Nanobody design against a bacterial restriction endonuclease

A phenylalanine sat on a helix in the middle of the site, with an arginine and an aspartate one turn before it and a lysine one turn after. Another helix, short strands and loops completed this surface of the target, a bacterial restriction endonuclease or possibly one domain of it.

Target sequence: MNKTKTALESFKNDYIELLEFIKARYPLFHKSNFFIRDFQFGIQKYLEKKEIYISSLEANSIAKELGIFLEGKDIFQKINNRTWRINRPEFQASTPGDPF

Starting nanobody: QVQLVESGGGLVQPGGSLRLSCAASGFGFLIHSTNWYRQVPGQGLEWVTSIYPDGIIDYADSVKGRFTVSRDNPKSTVSLQMNSLKPEDTGVYYCMAIDRDDDWRAHWGQGTQVTVSS

All structures and outcomes here were computed from modelled interfaces, not measured. Numbering is sequential along each chain, with no antibody scheme, and every swap was made in the binder. Each mutant was built on and compared with the reference, the best design up to then. The first reference was the starting nanobody, which the model could not place reliably on the target.

Asp58His, Asp103Asn and Arg105Asn together were a predicted loss for binding. They removed charges from CDR2 and CDR3 while keeping those positions polar. Neither design had a dependable pose, so contacts could not explain the difference.

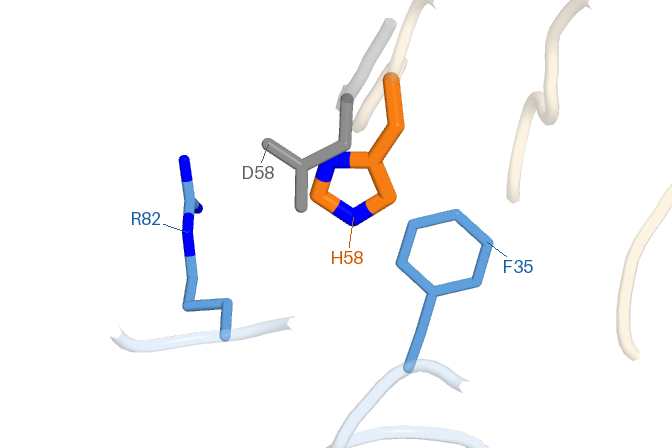
Asp58His beside target Phe35 and Arg82, with the old side chain gray, the new one orange and target residues blue. Dashes in these pictures mark polar contacts in a single prediction; the discussion ignores those that don't recur across predictions.

Against the reference, the mutant with His32Phe, Asp103Gln and Trp104Tyr was expected to bind more weakly. CDR1 became more hydrophobic, while CDR3 lost a negative charge and took a smaller ring. Placement remained too uncertain to suggest a cause.

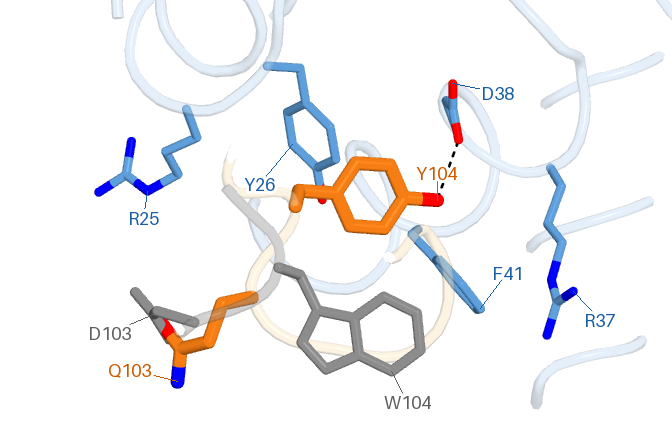
Trp104Tyr and Asp103Gln near target Arg25, Tyr26 and Phe41, with the old binder overlaid on the new pose.

Predicted affinity for Tyr52Asn with Ile56Leu went down. CDR2 exchanged an aromatic ring for a short amide and reshaped an aliphatic side chain, again with no trustworthy contacts to interpret.

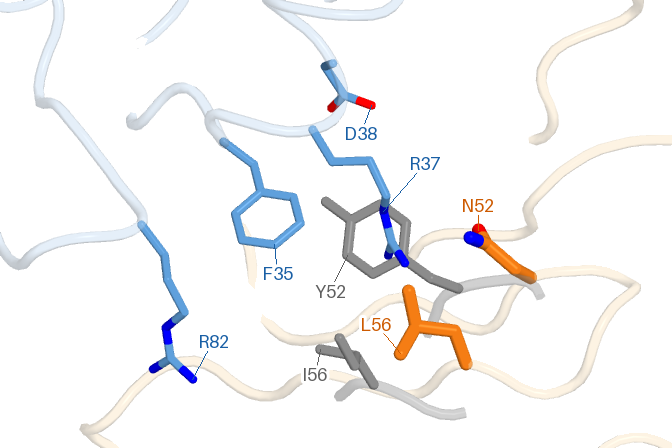
Tyr52Asn and Ile56Leu near target Phe35, Arg37 and Asp38.

The computed effect of Asp58Tyr with Trp104Leu was favorable, and a defined pose emerged. In CDR2, Tyr58 lay against the target's Phe35 and Arg82, partners that suit a ring able to meet both aromatic and cationic groups. In CDR3, Leu104 nestled among target Ile22, Tyr26 and Phe41. Either hydrophobic contact could have settled the binder. Both swaps were carried into the new reference.

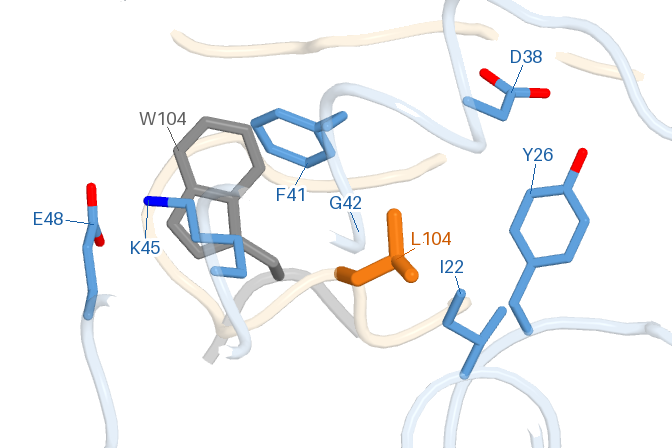
Trp104Leu among target Ile22, Tyr26 and Phe41.

Ser50Tyr, Tyr52Lys and Leu104Arg brought a large drop in predicted affinity, and the pose became unreliable. In the reference, Ser50 had only grazed target Phe35, while Tyr52 leaned on target Arg37 and hydrogen-bonded to Asp38. Lysine there would have faced a like charge, and arginine at binder position 104 would have brought charge into a hydrophobic patch. Either was a plausible cause.

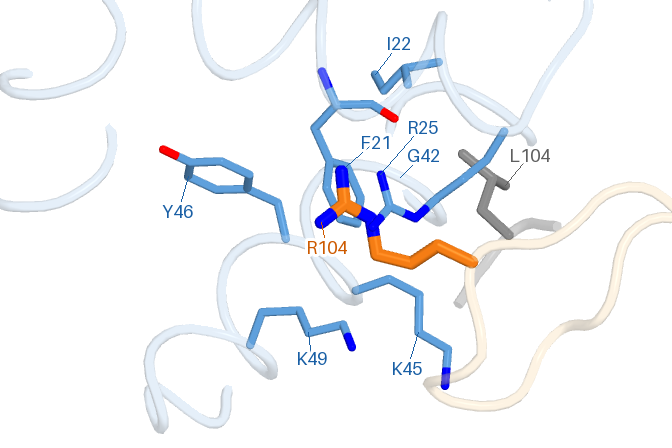
Leu104Arg overlaid on the reference pose, near target Ile22, Arg25 and Lys45.

Tyr52Asp, Arg100Ile and Asp103Leu were a heavy loss for modelled binding, leaving no clear placement. In the reference's CDR3, Arg100 had rested on target Phe41, with a backbone hydrogen bond to Lys45. Binder Asp103 had formed a salt bridge with target Lys49 and a backbone hydrogen bond to Arg25. Besides altering these residues, the mutant put an acid near target Asp38, where repulsion may have replaced the tyrosine's hydrogen bond.

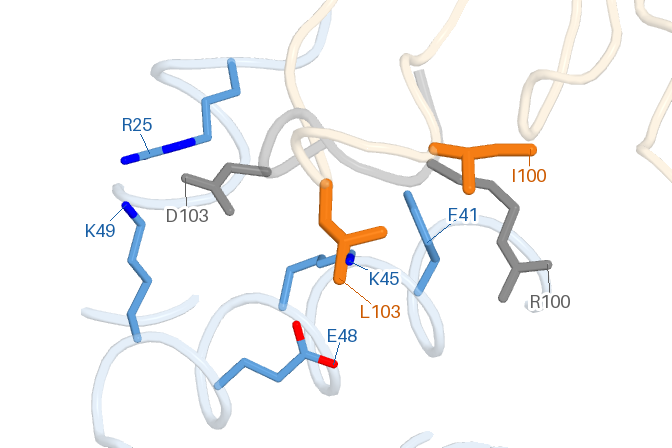
Asp103Leu and Arg100Ile overlaid on the reference pose, near target Phe41, Lys45 and Lys49.

Compared with the reference, the Ile98Leu and Arg100Leu mutant was predicted to bind less tightly. Binder Ile98 had touched target Tyr26 and Phe41, but leucine reached only Tyr26. Leu100 stayed on Phe41 without the backbone bond to target Lys45, and binder Leu104 slipped off Ile22 and Tyr26. CDR3 appeared to sit more loosely in this combination.

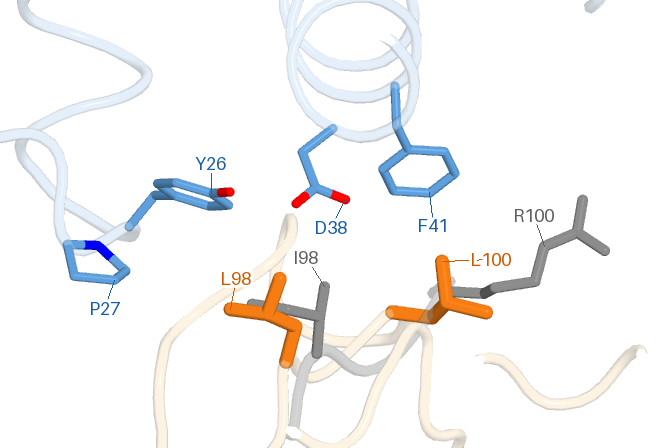
Ile98Leu and Arg100Leu near target Tyr26 and Phe41.

With Asp54Glu, Ile56Gln and Asp103Gly, predicted affinity fell. The CDR2 swaps changed little, as Glu54 kept the salt bridge to target Arg37 and position 56 stayed marginal. Gly103 gave up the salt bridge to target Lys49 and the bond to Arg25, and binder residues 98, 100 and 104 also lost contacts. A flexible glycine with no side chain may have unsettled the loop.

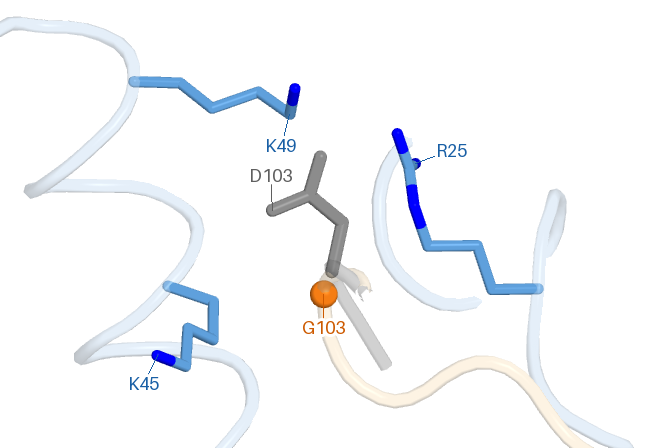
Asp103Gly near target Arg25, Lys45 and Lys49.

The modelled effect of His32Leu, Arg100Leu and Asp103Tyr was strongly favorable. Leu32 gave up histidine's hydrogen bond to target Asp38 but lay against that residue and Phe41. Leu100 covered target Phe41 and Lys45, and Tyr103 traded the Lys49 salt bridge for packing against target Phe21, Arg25 and Lys45. Binder Ile98 lost Phe41 and Leu104 lost Ile22.

Arginine and lysine have long hydrocarbon stems, so covering them with a ring may have been worth more than an exposed ion pair. No swap was isolated, and Arg100Leu had already appeared in a mutant predicted to be weaker. All three entered the reference.

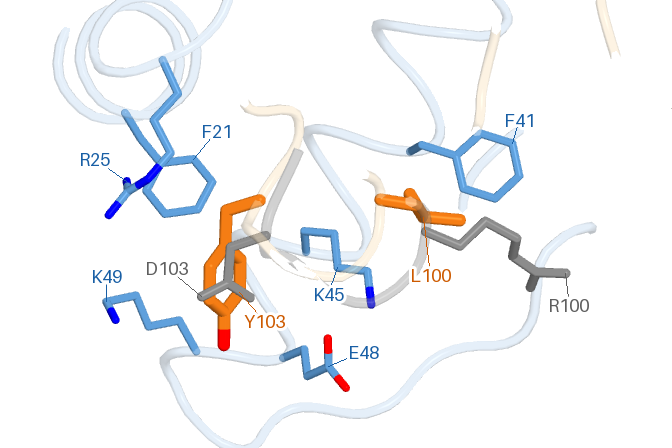
Asp103Tyr and Arg100Leu near target Phe21, Arg25, Phe41 and Lys45.

Leu100Tyr with Ala106Ile cut predicted affinity sharply and left the pose uncertain. Leu100 had fitted against target Phe41 and Lys45, while binder Ala106 made a main-chain hydrogen bond with the backbone of target Arg25. Either the ring or the branched isoleucine may have been too bulky for that close approach.

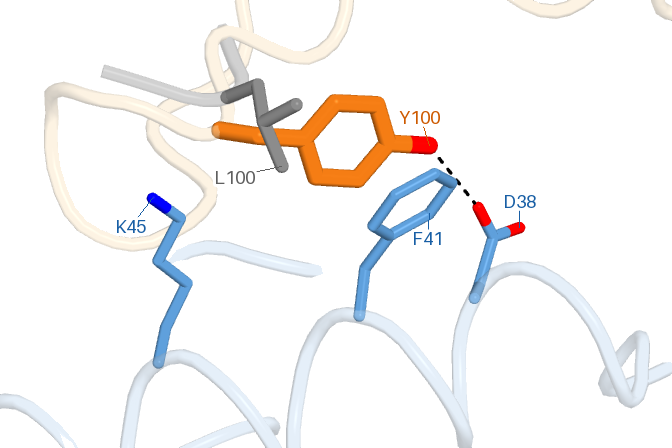
Leu100Tyr near target Asp38, Phe41 and Lys45.

Leu32Trp, Tyr103Gln and Arg105Glu were a major predicted loss for binding. Trp32 hydrogen-bonded to target Asp38 and kept Phe41, but Gln103 only brushed target Arg25 and Lys49. Binder Arg105 had packed against Arg25 despite their like charges, whereas Glu105 scarcely reached it. Binder Leu100 and Leu104 also lost Lys45 and Gly42, respectively. Better charge matching apparently did not compensate for lost packing.

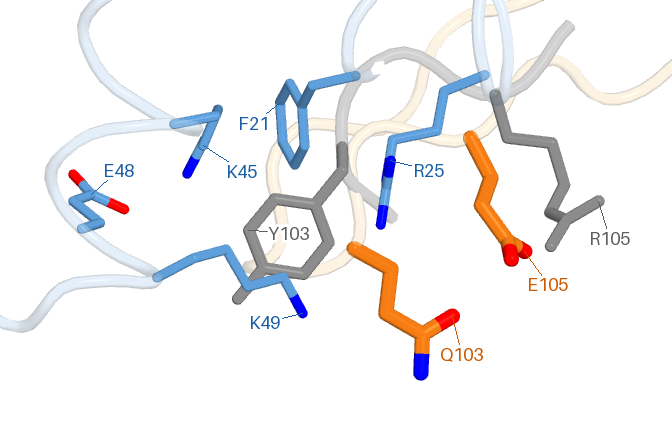
Tyr103Gln and Arg105Glu near target Phe21, Arg25 and Lys45.

Set beside the reference, the Leu32Tyr and Leu104Trp mutant was expected to bind far more weakly. Yet Tyr32 added hydrogen bonds to target Asp38 and the Arg37 backbone, Trp104 added target Ile22 to the leucine's partners, and binder Tyr52 gained packing against Asp38. Binder Leu100 and Tyr103 both lost target Lys45, however. The larger rings may have displaced that part of CDR3, though the contacts explained the size of the drop poorly.

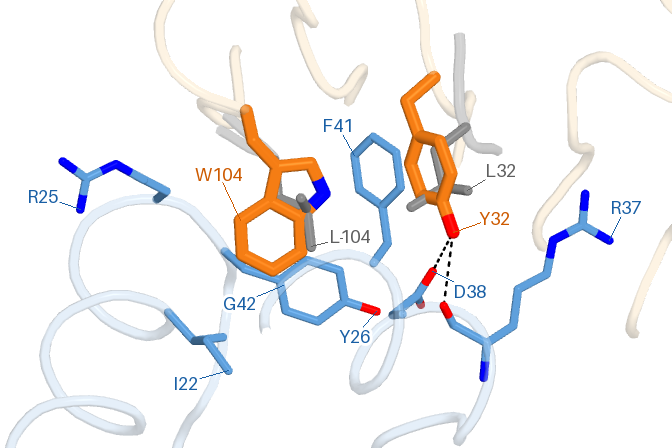
Leu104Trp and Leu32Tyr near target Ile22, Arg37, Asp38 and Phe41.

Predicted affinity for the mutant with Pro53Ser, Ile56Val and Ile98Leu went up. Position 53 had no stable target contact either way, position 56 still skimmed target Arg37, and position 98 stayed on target Tyr26. Binder Leu100 regained the backbone bond to target Lys45, while binder Leu32, Trp47 and Leu104 lost contact with Asp38, Asn33 and Gly42, respectively. A subtle resettling of the loops was possible, but the contacts gave no clear cause. This mutant became the reference.

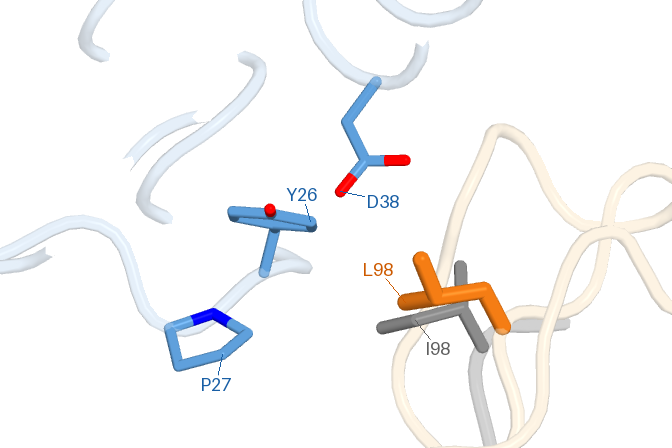
Ile98Leu near target Tyr26, Pro27 and Asp38.

The computed effect of Leu100Met, Tyr103Trp and Leu104Ala was very unfavorable. Met100 kept target Phe41 but lost Lys45. Binder Tyr103 had by now spanned target Phe21, Arg25, Lys45, Glu48 and Lys49, of which tryptophan retained just Arg25 and Lys49. Ala104 was too short to replace leucine against target Tyr26 and Phe41, and binder Arg105 left Arg25. Hydrophobic character seemed insufficient without the matching shape.

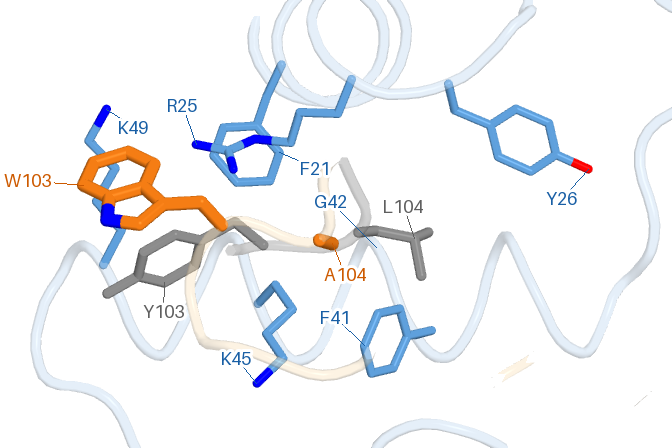
Tyr103Trp and Leu104Ala near target Phe21, Arg25, Tyr26 and Phe41.

Asp102Ser, Tyr103His and Ala106Thr led to a steep fall in predicted affinity, with no dependable pose. Binder Asp102 had been only lightly in touch with target Arg25. The likelier causes were histidine's smaller, more polar ring replacing the widely engaged tyrosine, or threonine's branching disturbing the backbone bond from position 106 to Arg25.

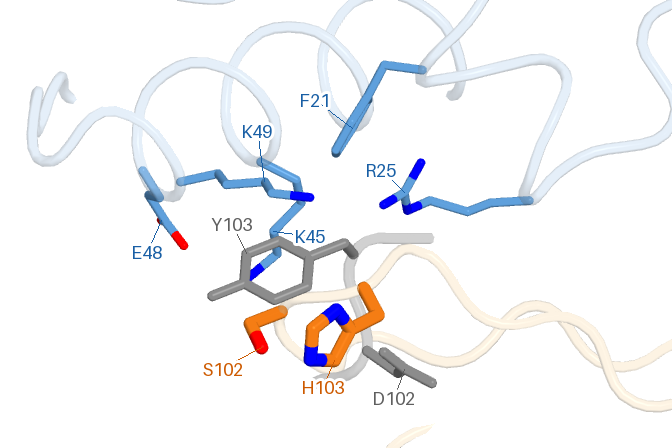
Tyr103His and Asp102Ser near target Phe21, Arg25 and Lys49.

Tyr52Phe with Asp102Phe was a large loss for modelled binding. Phe52 lay against target Phe35 and Arg37 but lacked the hydroxyl to bond with Asp38, and Phe102 found no lasting partner. Binder Trp47 and Ser50 gained packing against target Asn33 and Phe35, while Leu100 and Tyr103 lost Lys45. The binder may have tilted toward the strands at the expense of CDR3, though either swap could have caused that.

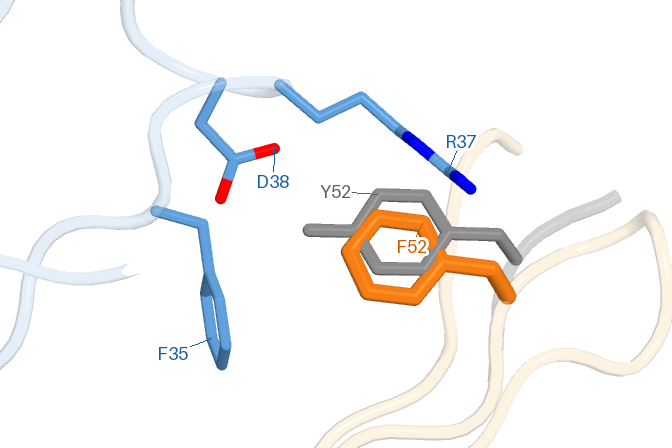
Tyr52Phe near target Phe35, Arg37 and Asp38.

Relative to the reference, the mutant with Leu32Ile, Asp54Glu and Leu98Arg was predicted to bind much more weakly, and it could not be placed reliably. Glu54 had earlier preserved the salt bridge to target Arg37. Suspicion therefore fell more on the charge replacing Leu98 against target Tyr26, or on the altered branching at position 32 beside target Phe41.

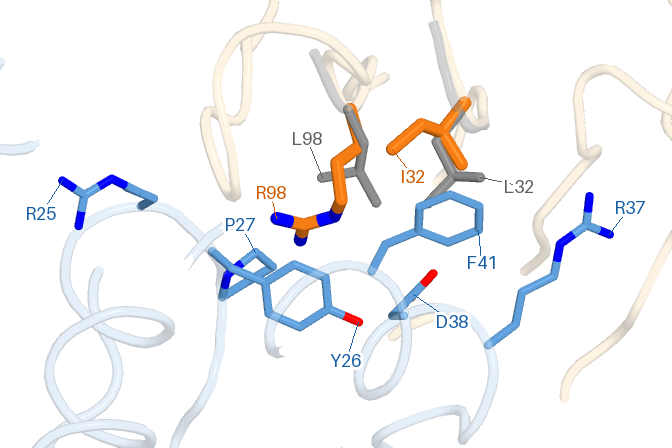
Leu98Arg and Leu32Ile overlaid on the reference pose, near target Tyr26, Asp38 and Phe41.

For Tyr58Glu, Leu100Trp and Tyr103Asn, predicted affinity went far down and the pose lost definition. Glutamate might have paired with target Arg82, but could not replace a ring against Phe35. Trp100 may have crowded target Phe41 and Lys45, while Asn103 offered much less surface than tyrosine.

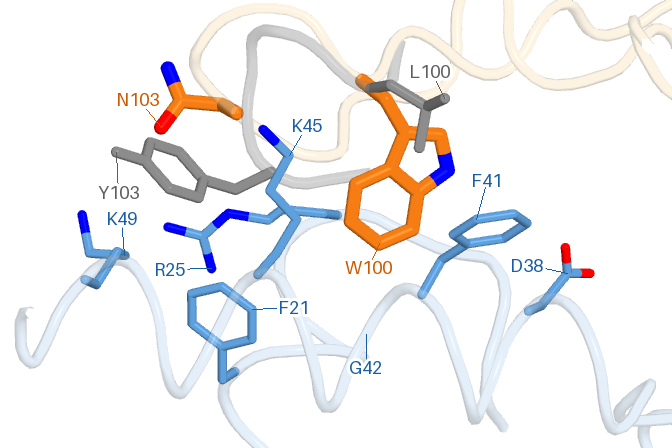
Leu100Trp and Tyr103Asn near target Phe21, Phe41 and Lys45.

The predicted effect of Leu100Glu with Tyr103Asp was strongly unfavorable, again without a credible pose. Acids looked complementary to target Arg25, Lys45 and Lys49, but they replaced side chains that had covered Phe21, Phe41 and those basic residues. Position 103 also lay near target Glu48. Lost packing and the cost of burying charge probably outweighed any attraction.

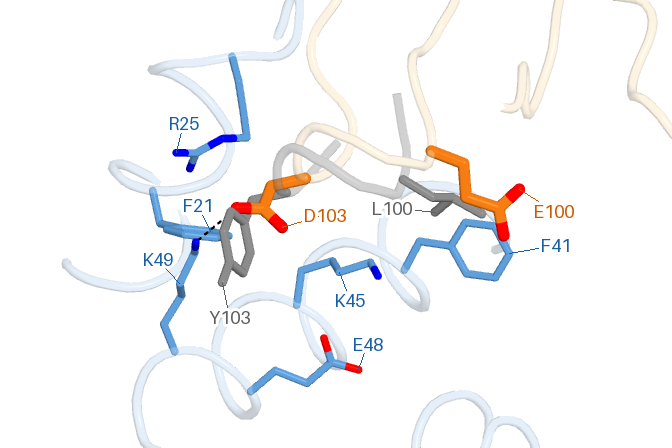
Tyr103Asp and Leu100Glu near target Arg25, Phe41, Lys45 and Glu48.

The best design overall carried His32Leu, Pro53Ser, Ile56Val, Asp58Tyr, Ile98Leu, Arg100Leu, Asp103Tyr and Trp104Leu. It had a confidently modelled interface and was predicted to bind far better than the start.

Final nanobody: QVQLVESGGGLVQPGGSLRLSCAASGFGFLILSTNWYRQVPGQGLEWVTSIYSDGVIYYADSVKGRFTVSRDNPKSTVSLQMNSLKPEDTGVYYCMALDLDDYLRAHWGQGTQVTVSS

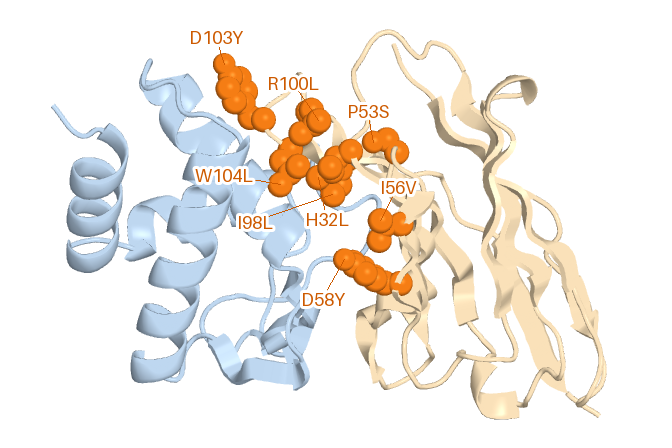
The whole final complex, with the target pale blue, the binder pale orange and side chains that differ from the start as orange spheres.

The predictions favored compact hydrophobic side chains around target Tyr26 and Phe41, supplied by leucines at binder positions 32, 98, 100 and 104. They favored tyrosine at 103, stretching from target Phe21 across Arg25, Lys45, Glu48 and Lys49, and at 58, against target Phe35 and Arg82. Polar anchors came from binder Tyr52 bonding to Asp38, an acid at 54 pairing with Arg37, and backbone bonds from Leu100 to Lys45 and from the small Ala106 to Arg25.

Binder Arg105 also packed against target Arg25, and Met96 against Pro27. The framework contributed too, with binder Leu45, Trp47, Tyr94 and Trp108 between them covering target Pro27, Phe29, Phe35 and Pro96, although none of these was varied.

Because swaps always came in groups, the cautions apply to combinations. The predictions went against mutants that put large rings or charges in place of the leucines, shortened Leu104, enlarged Ala106, or replaced Tyr52 or Tyr103. Above all, they favored covering this target's basic side chains with well-fitted nonpolar surface over adding acids to match their charge.